Side-chain replacements in a nanobody directed at an MqsR family toxin

The nanobody covered a patch where helix, strand and loop met on its target, a bacterial toxin of the type II toxin-antitoxin MqsR family. The surface was largely polar and rich in acidic side chains, with an isoleucine and a proline providing a nonpolar area. All structures and outcomes described here came from structure prediction, and real binding may differ.

Target sequence: MVSRESILMTDTPYYSLEKIKRLLRNSDTRIITRRDRQEAAALGYADDDEMVDRVSQVTLDEFKKKMPSEDMPGYWQDVYNSIEPDGTKIYIKLQIREESGVIISFKRK

Starting nanobody sequence: QVKLQESGGGLVQPGGSLRLSCASSVPLSSLKLMGWYRQAPGKQRELVAGITSSGRTAYADSVKGRFTISRDDAKNTVFLQMNSLTTEDTAVYYCNAVIYRGNNELEYWGQGTQVTVSS

Predicted structure:
């Protein structure tokens, strides 16, 4: 039988959002892929600094789910649906990989 | 429950200006998104402008450069400054707010304020 406390704990990110934000602010501890940059540009975010600034505005109440990483056993991926001023949302998927904050996805939901 | 009260609508000549206000019963910092929508007779309600809690804005193409959304957290109020009005801007304007409660997204609407642009 699943307890209420167990259910509430499954609704929280695997990684600390504040730690991810801290790691992303420093280019030495930041990982963003070319595909993510292309997707972000389509949304109007022109470079890494704009993407990082946008992630800095993500809040815990936008957390949606966590899921295991298919490519990296033992790692997880935290999914956020973060609202835009036009009411649409950005699908943002975040991870901590060793000592780096990783933007795994940054695209229109 | 969030209550929204619009004011500032009215009759104005083409080329004129109006400033709409939307007062919120809760602090604006507790709202994820506020926006203005409008609906002309026989048309679907459309987004005019939106502003997030962090202050990022978006505008419909038809109003860019003419309308400005802004917020005053101290007054719990969001504004829509409308300049260079045309008869195509005639509509009922509605204030909208979005708040997250757990995993649920809740949306609230004001009652609307009429804007009429007519010579």
């Amino acid at each position: 039988m699943v307890s209420r406390e167990s259910i509430l704990m499954t609704d929280t990110p695997y990684y600390s959002l504040e730690k991810i934000k801290r790691l992303l602010r420093n280019s030495d501890t930041r990982i963003i892929t070319r595909r993510d940059r292309q997707e972000a540009a389509a949304l109007g975010y022109a470079d890494d600094d704009e993407m990082v600034d946008r992630v800095s505005q993500v809040t815990l109440d936008e957390f949606k789910k966590k899921m295991p990483s298919e490519d990296m056993p033992g790692y997880w991926q935290d999914v956020y649906n973060s609202i835009e001023p036009d009411g649409t949302k950005i699908y943002i998927k975040l991870q901590i990989r060793e000592e780096s904050g990783v933007i795994i996805s940054f695209k229109r939901k | 429950q969030v209550k929204l009260q619009e004011s500032g609508g009215g009759l104005v000549q083409p080329g004129g200006s109006l400033r709409l206000s939307c007062a919120s019963s809760v602090p604006l910092s507790s709202l994820k998104l506020m926006g203005w929508y409008r609906q002309a007779p026989g048309k679907q309600r459309e987004l005019v402008a939106g502003i997030t809690s962090s202050g990022r804005t978006a505008y419909a193409d038809s109003v860019k450069g003419r309308f400005t959304i802004s917020r005053d957290d101290a007054k719990n109020t969001v504004f829509l400054q409308m300049n260079s009005l045309t008869t195509e801007d005639t509509a009922v304007y509605y204030c909208n707010a979005v708040i997250y409660r757990g995993n649920n997204e809740l949306e609230y609407w004001g009652q609307g304020t009429q804007v009429t642009v007519s010579s």

Residues are numbered sequentially along each chain, without an antibody numbering scheme. In the starting model, K32 of the binder's CDR1 loop met target T59 and D61, and L33 lay against target I83 and P85. Framework residue L47 rested on target D86, and CDR2 spanned the surface from target Q57 to P85 and D86. In CDR3, Y100 lay on target D61 and E62, and E105 paired with target K89. Each round altered the running best, initially this design, and was compared with it. Replacements were all in the binder and were carried forward only where stated.

Round 1 combined S54→H and R56→F in CDR2, and the variant ranked far worse. No reliable pose was found. Binder S54 had hydrogen-bonded to target Q57, while R56 had formed a hydrogen bond to target Y45, a salt bridge with E84 and packing against P85, despite the like charge of target R54 nearby. Phenylalanine can supply neither polar interaction, a plausible cause, although the bulkier histidine may have contributed.

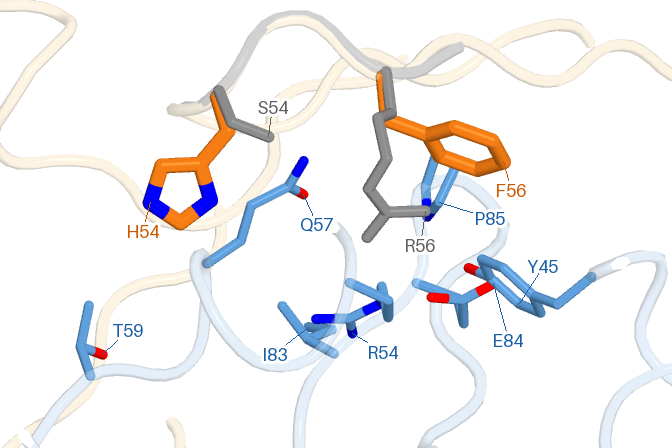
R56→F and S54→H on the earlier pose near target Y45, Q57, E84 and P85, with old side chains gray, new ones orange and target residues blue. Here and below, any dashes link polar atoms that lie close in one sampled model; only those that persist from model to model count as bonds in the text.

In round 2, G50→S with R56→Y in CDR2 was predicted to bind far worse, and its placement was uncertain. Tyrosine kept some hydrogen-bonding capacity but had no charge to offer target E84. Serine added a side chain where binder G50 had only grazed target P85. Either could have been responsible.

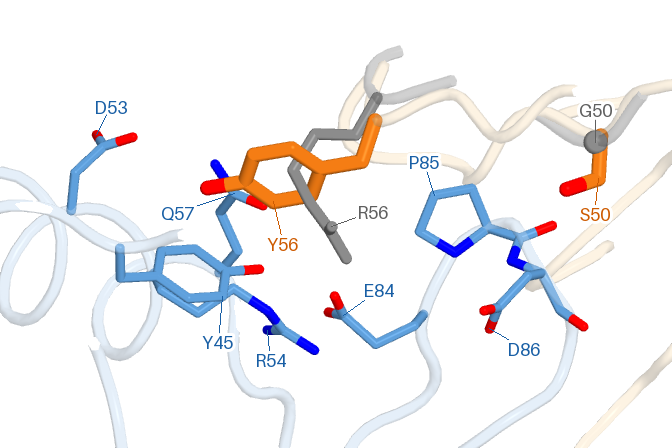
R56→Y and G50→S on the earlier pose, with target Y45, E84, P85 and D86.

Round 3 paired G50→Y in CDR2 with E105→W in CDR3. The design ranked far worse and could not be placed with confidence. Tryptophan removed the charge that had paired with target K89, and tyrosine may have been too large for the space beside target P85; the two effects were not separable.

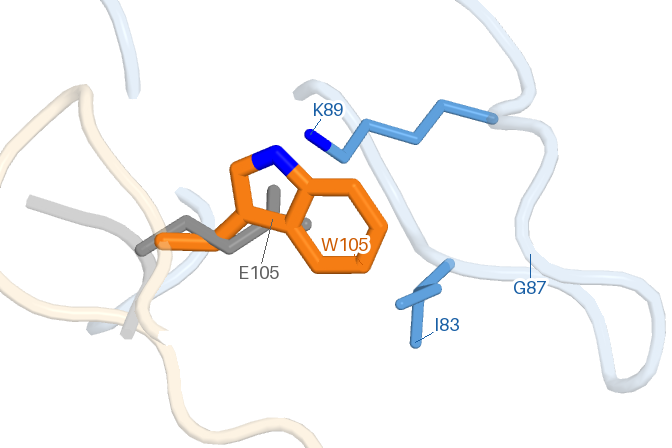
E105→W on the earlier pose, beside target I83, G87 and K89.

The replacements in round 4 were R56→N and, in CDR3, E107→D, which together ranked far worse. The model settled on no dependable complex. Asparagine is polar but short and neutral, so it could not reproduce the salt bridge to target E84. Binder E107 had made no consistent target contact, though that did not exclude a role for it.

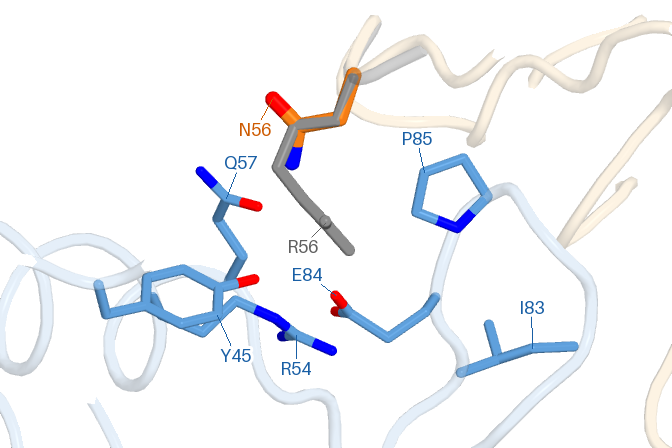
R56→N on the earlier pose, near target Y45, R54, E84 and P85.

Round 5 introduced G50→D alone, and binding was predicted to be far worse. The pose was again uncertain. A carboxylate near target P85 and the acidic D86 could have been both crowded and repelled. Since serine and tyrosine had also appeared in poor variants, a simple lack of room was a possible common explanation.

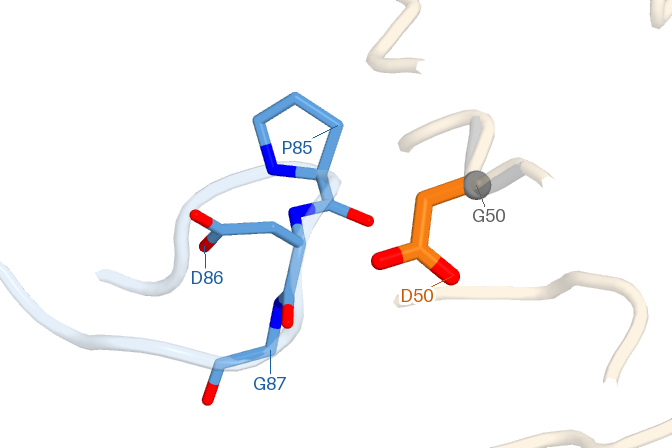
G50→D on the earlier pose, next to target P85, D86 and G87.

With L106→Y in CDR3, round 6 ranked about the same as the running best, and the leucine was retained. Neither side chain touched the target consistently, which probably explained why the larger ring made little difference.

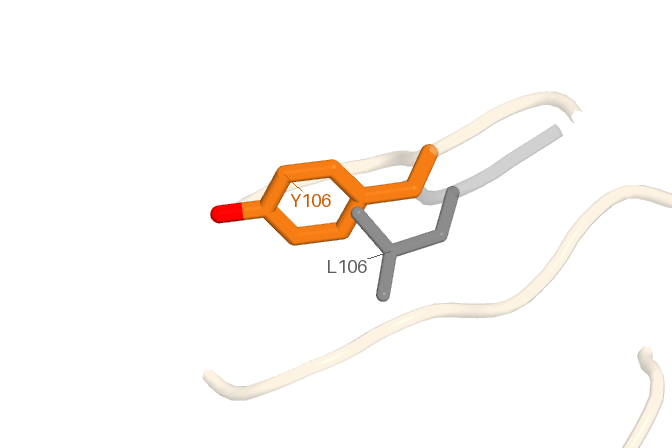
L106→Y, with no target residue close enough to be drawn.

Round 7 made the adjacent CDR2 replacements R56→V and T57→V and ranked far worse, yielding no trustworthy pose. Valine lacked the reach and charge with which binder R56 had engaged target Y45 and E84. Binder T57 had only brushed target P85, so the arginine was the likelier loss, though this was not isolated.

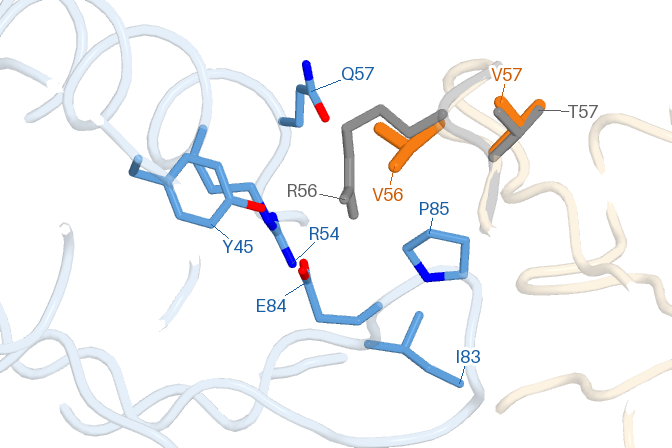
R56→V and T57→V on the earlier pose, with target Y45, E84 and P85.

In round 8, L33→I in CDR1 accompanied T57→V, and the pair was predicted to bind far worse. No well-defined complex emerged. Binder L33 had packed against target I83 and P85, and isoleucine, which branches closer to the backbone, may have fitted them poorly. The valine, shared with the previous round, could also have been at fault.

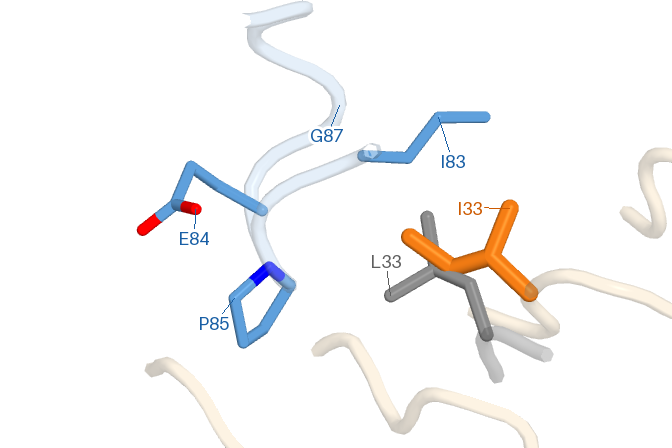
L33→I beside target I83, E84, P85 and G87.

Round 9 tested N104→K in CDR3, which ranked far worse and left the binder without a reliable position. The asparagine had no regular contact with the target, so the contacts did not explain this result.

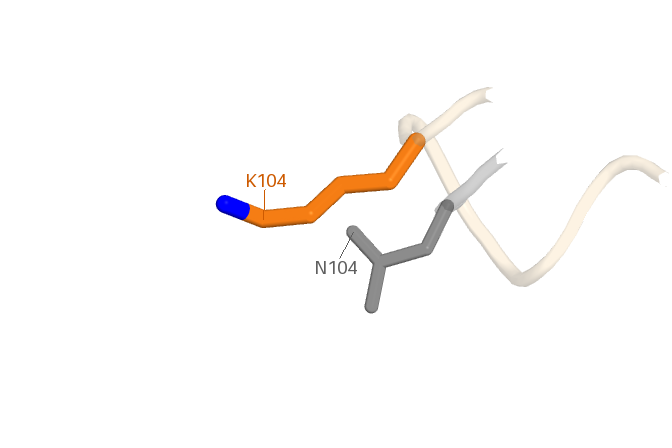
N104→K, with no target residue within drawing range.

Round 10 combined T57→I in CDR2 with R101→A in CDR3 and ranked better, becoming the running best. Isoleucine only skimmed target P85, as threonine had, and binder position 101 had no lasting target contact before or after. The gain may have arisen within the binder's loops, but neither replacement could be credited individually.

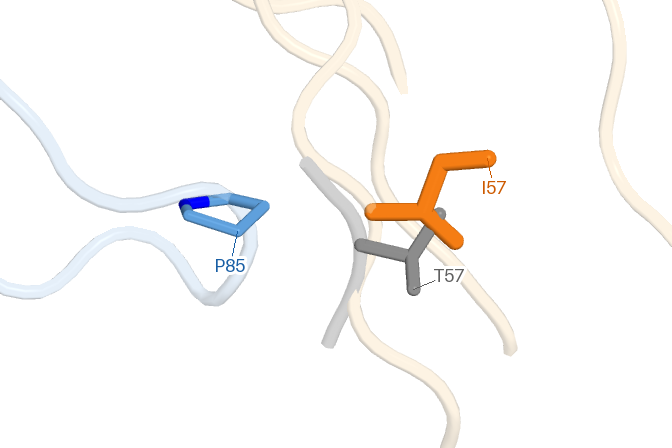
T57→I beside target P85.

In round 11, E107→D alone was predicted to bind far worse than the new running best. Shortening this side chain by one methylene group left the pose uncertain, although the glutamate had not steadily engaged the target. An indirect role in shaping CDR3 was conceivable. The result also meant that round 4 could not be attributed to the loss of binder R56 alone.

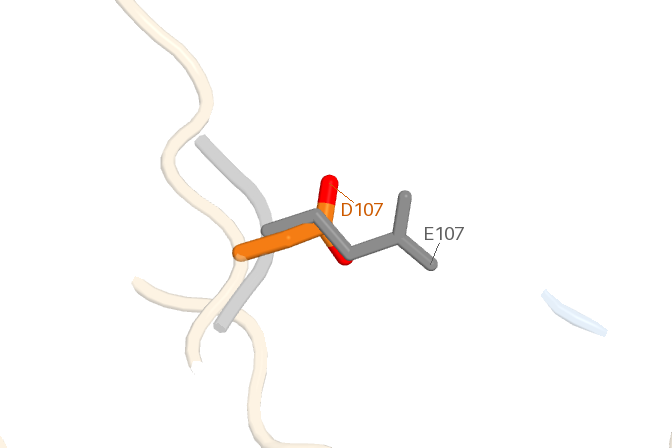
E107→D, shown without target residues because none lay close enough.

G50→E and I51→L, both in CDR2, ranked far worse in round 12 and gave no credible placement. Both original residues had been in marginal contact with target P85. The result was consistent with limited room at binder position 50, although the leucine's contribution was unknown.

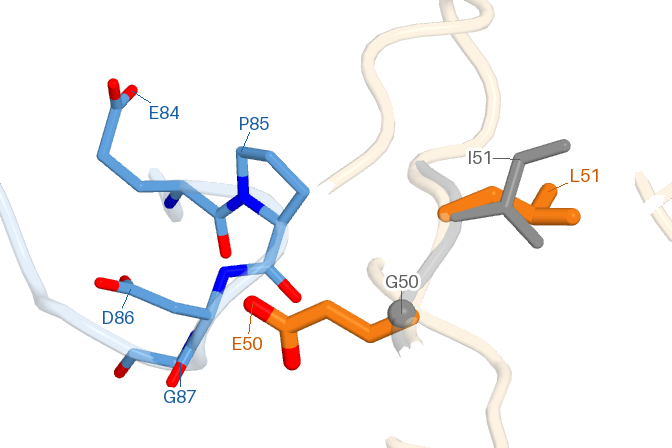
G50→E and I51→L on the earlier pose, near target E84, P85, D86 and G87.

Round 13 joined K32→A in CDR1 to E107→D; the variant ranked far worse, and its binding mode was unresolved. The lysine had hydrogen-bonded to target T59, formed a salt bridge with D61 and lain against E62. Alanine could not replace these interactions, but E107→D had been damaging by itself, so the lysine's importance remained unmeasured.

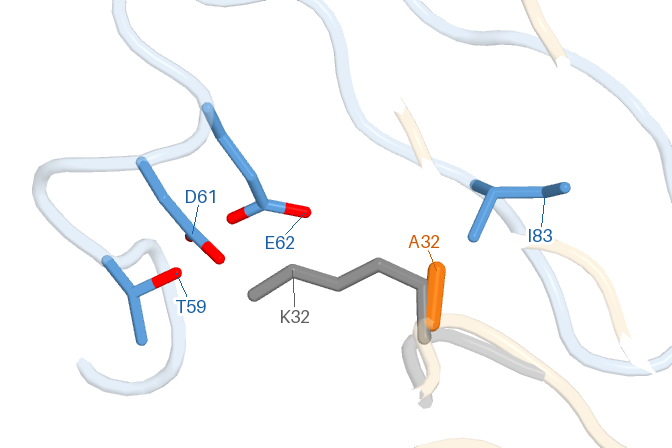
K32→A on the earlier pose, facing target T59, D61 and E62.

Round 14 made the CDR3 replacement Y100→R, which was predicted to bind worse. The tyrosine had rested on target E62, whereas arginine lay against D61 and hydrogen-bonded to its backbone. No salt bridge formed despite the acidic surroundings, suggesting that a broad ring suited this site more than an added positive charge.

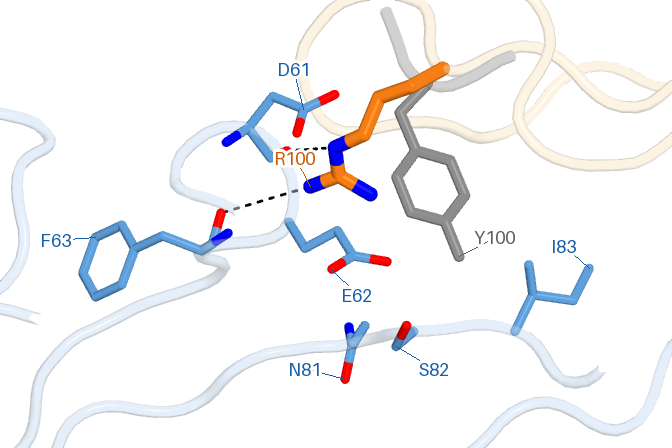
Y100→R among target D61, E62, F63, N81, S82 and I83.

In round 15, L33→Y in CDR1 ranked better and was carried forward. Tyrosine kept the leucine's packing on target I83 and P85, extended it to G87 and added a hydrogen bond to the P85 backbone. Elsewhere, binder Y100 gained packing on target N81 and S82 and a hydrogen bond to the S82 backbone, while binder R56 stopped packing on target Q57. A ring with a polar tip appeared well matched to a nonpolar patch edged by exposed backbone.

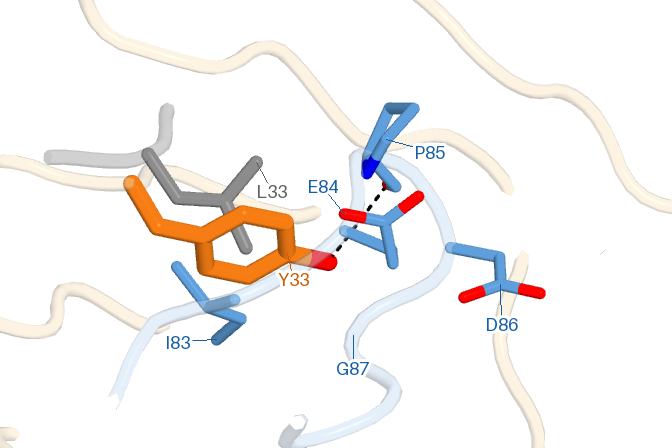
L33→Y against target I83, P85 and G87.

Round 16 paired K32→V with R56→L, and the prediction was for far worse binding, with no dependable pose. The lysine's salt bridge to target D61 and the arginine's to E84 were both forfeited, along with their side-chain hydrogen bonds. Aliphatic residues probably suited these acidic sites poorly, though the share of each was unknown.

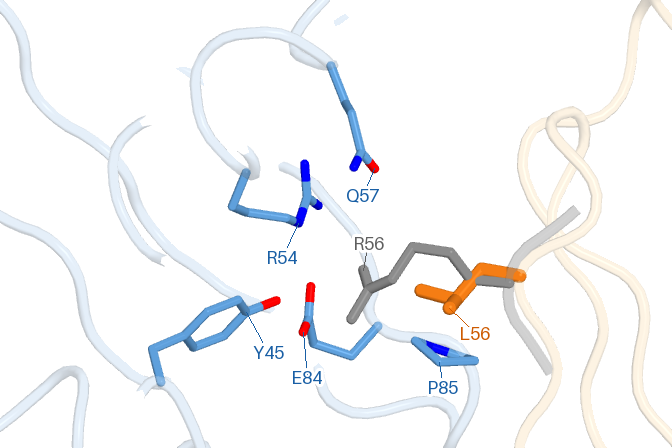
R56→L on the earlier pose, near target Y45, R54, Q57, E84 and P85.

Round 17 altered CDR1 with K32→T and Y33→F and ranked far worse. The binder could not be positioned reliably. Threonine lacked the charge to pair with target D61, and phenylalanine lacked the hydroxyl for hydrogen bonding to the target P85 backbone. Either loss might have mattered.

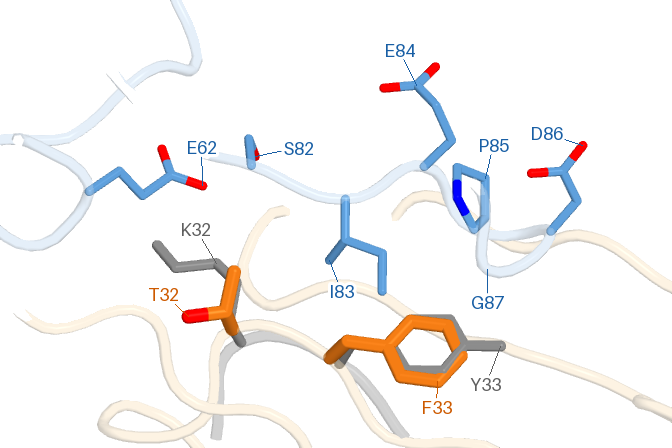
Y33→F and K32→T, with target E62, I83, P85 and G87.

Y33→L with S54→T, tested in round 18, ranked worse. Leucine still covered target I83 and P85 but lost the G87 contact and the backbone hydrogen bond. Binder V98 no longer packed on target I83, binder Y100 lost its N81 packing and S82 hydrogen bond, and binder R56 came against target R54. Threonine, like the serine at this stage, made only slight contact with target Q57. The pattern largely reversed round 15, pointing to the tyrosine as the probable cause.

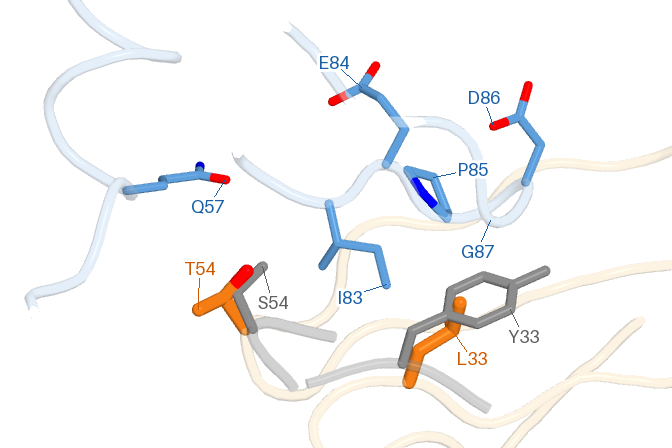
Y33→L and S54→T, with target Q57, I83, P85 and G87.

Round 19 introduced N103→G in CDR3, which was predicted to bind better and became the running best. The asparagine had packed on target K64 and hydrogen-bonded to it through the backbone. Glycine instead formed backbone-to-backbone hydrogen bonds with target D61 and F63, and its backbone also bonded to N81. Binder N104 gained a hydrogen bond to target K64, binder K32 a salt bridge with E62, and binder Y100 packing on D61. Removing the side chain probably let the loop bend closer to the target's main chain.

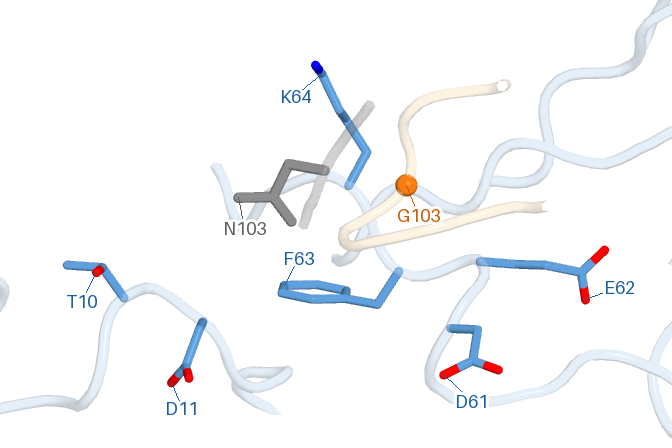
N103→G near target D61, E62, F63 and K64.

The best design overall carried L33→Y, T57→I, R101→A and N103→G. It ranked far better than the starting nanobody, and its interface was predicted with confidence.

Final nanobody sequence: QVKLQESGGGLVQPGGSLRLSCASSVPLSSLKYMGWYRQAPGKQRELVAGITSSGRIAYADSVKGRFTISRDDAKNTVFLQMNSLTTEDTAVYYCNAVIYAGGNELEYWGQGTQVTVSS

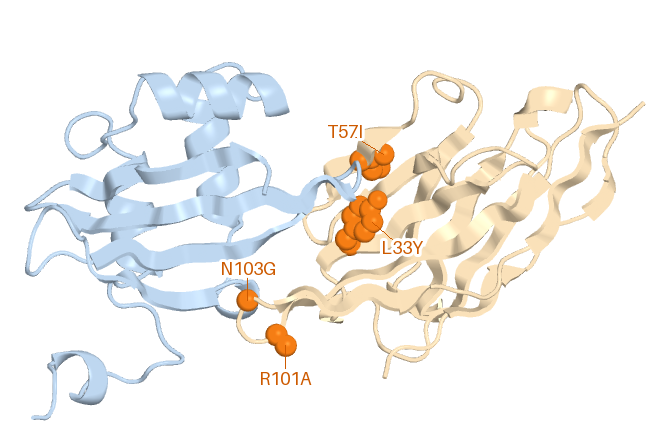
The final complex, with the target pale blue, the binder pale orange and side chains that differ from the start as orange spheres.

The predictions favored tyrosine at binder position 33, covering target I83, P85 and G87 and bonding to the backbone, and tyrosine at 100, spanning target D61, E62 and N81 to I83. They favored glycine at 103, which with binder G102 paired main chain with the target. Around these lay complementary charges: binder K32 by target D61 and E62, R56 by E84, and E105 by K89. Every variant lacking one of these charges ranked far worse, although each carried a second replacement. Binder L47, T52, A58 and V98 supplied further packing on target I83, P85 and D86.

The predictions argued against a side chain at binder position 50, arginine at 100, lysine at 104 and aspartate at 107. The last two arose at positions with no steady target contact at the time, so a lack of contact did not make a position safe to alter.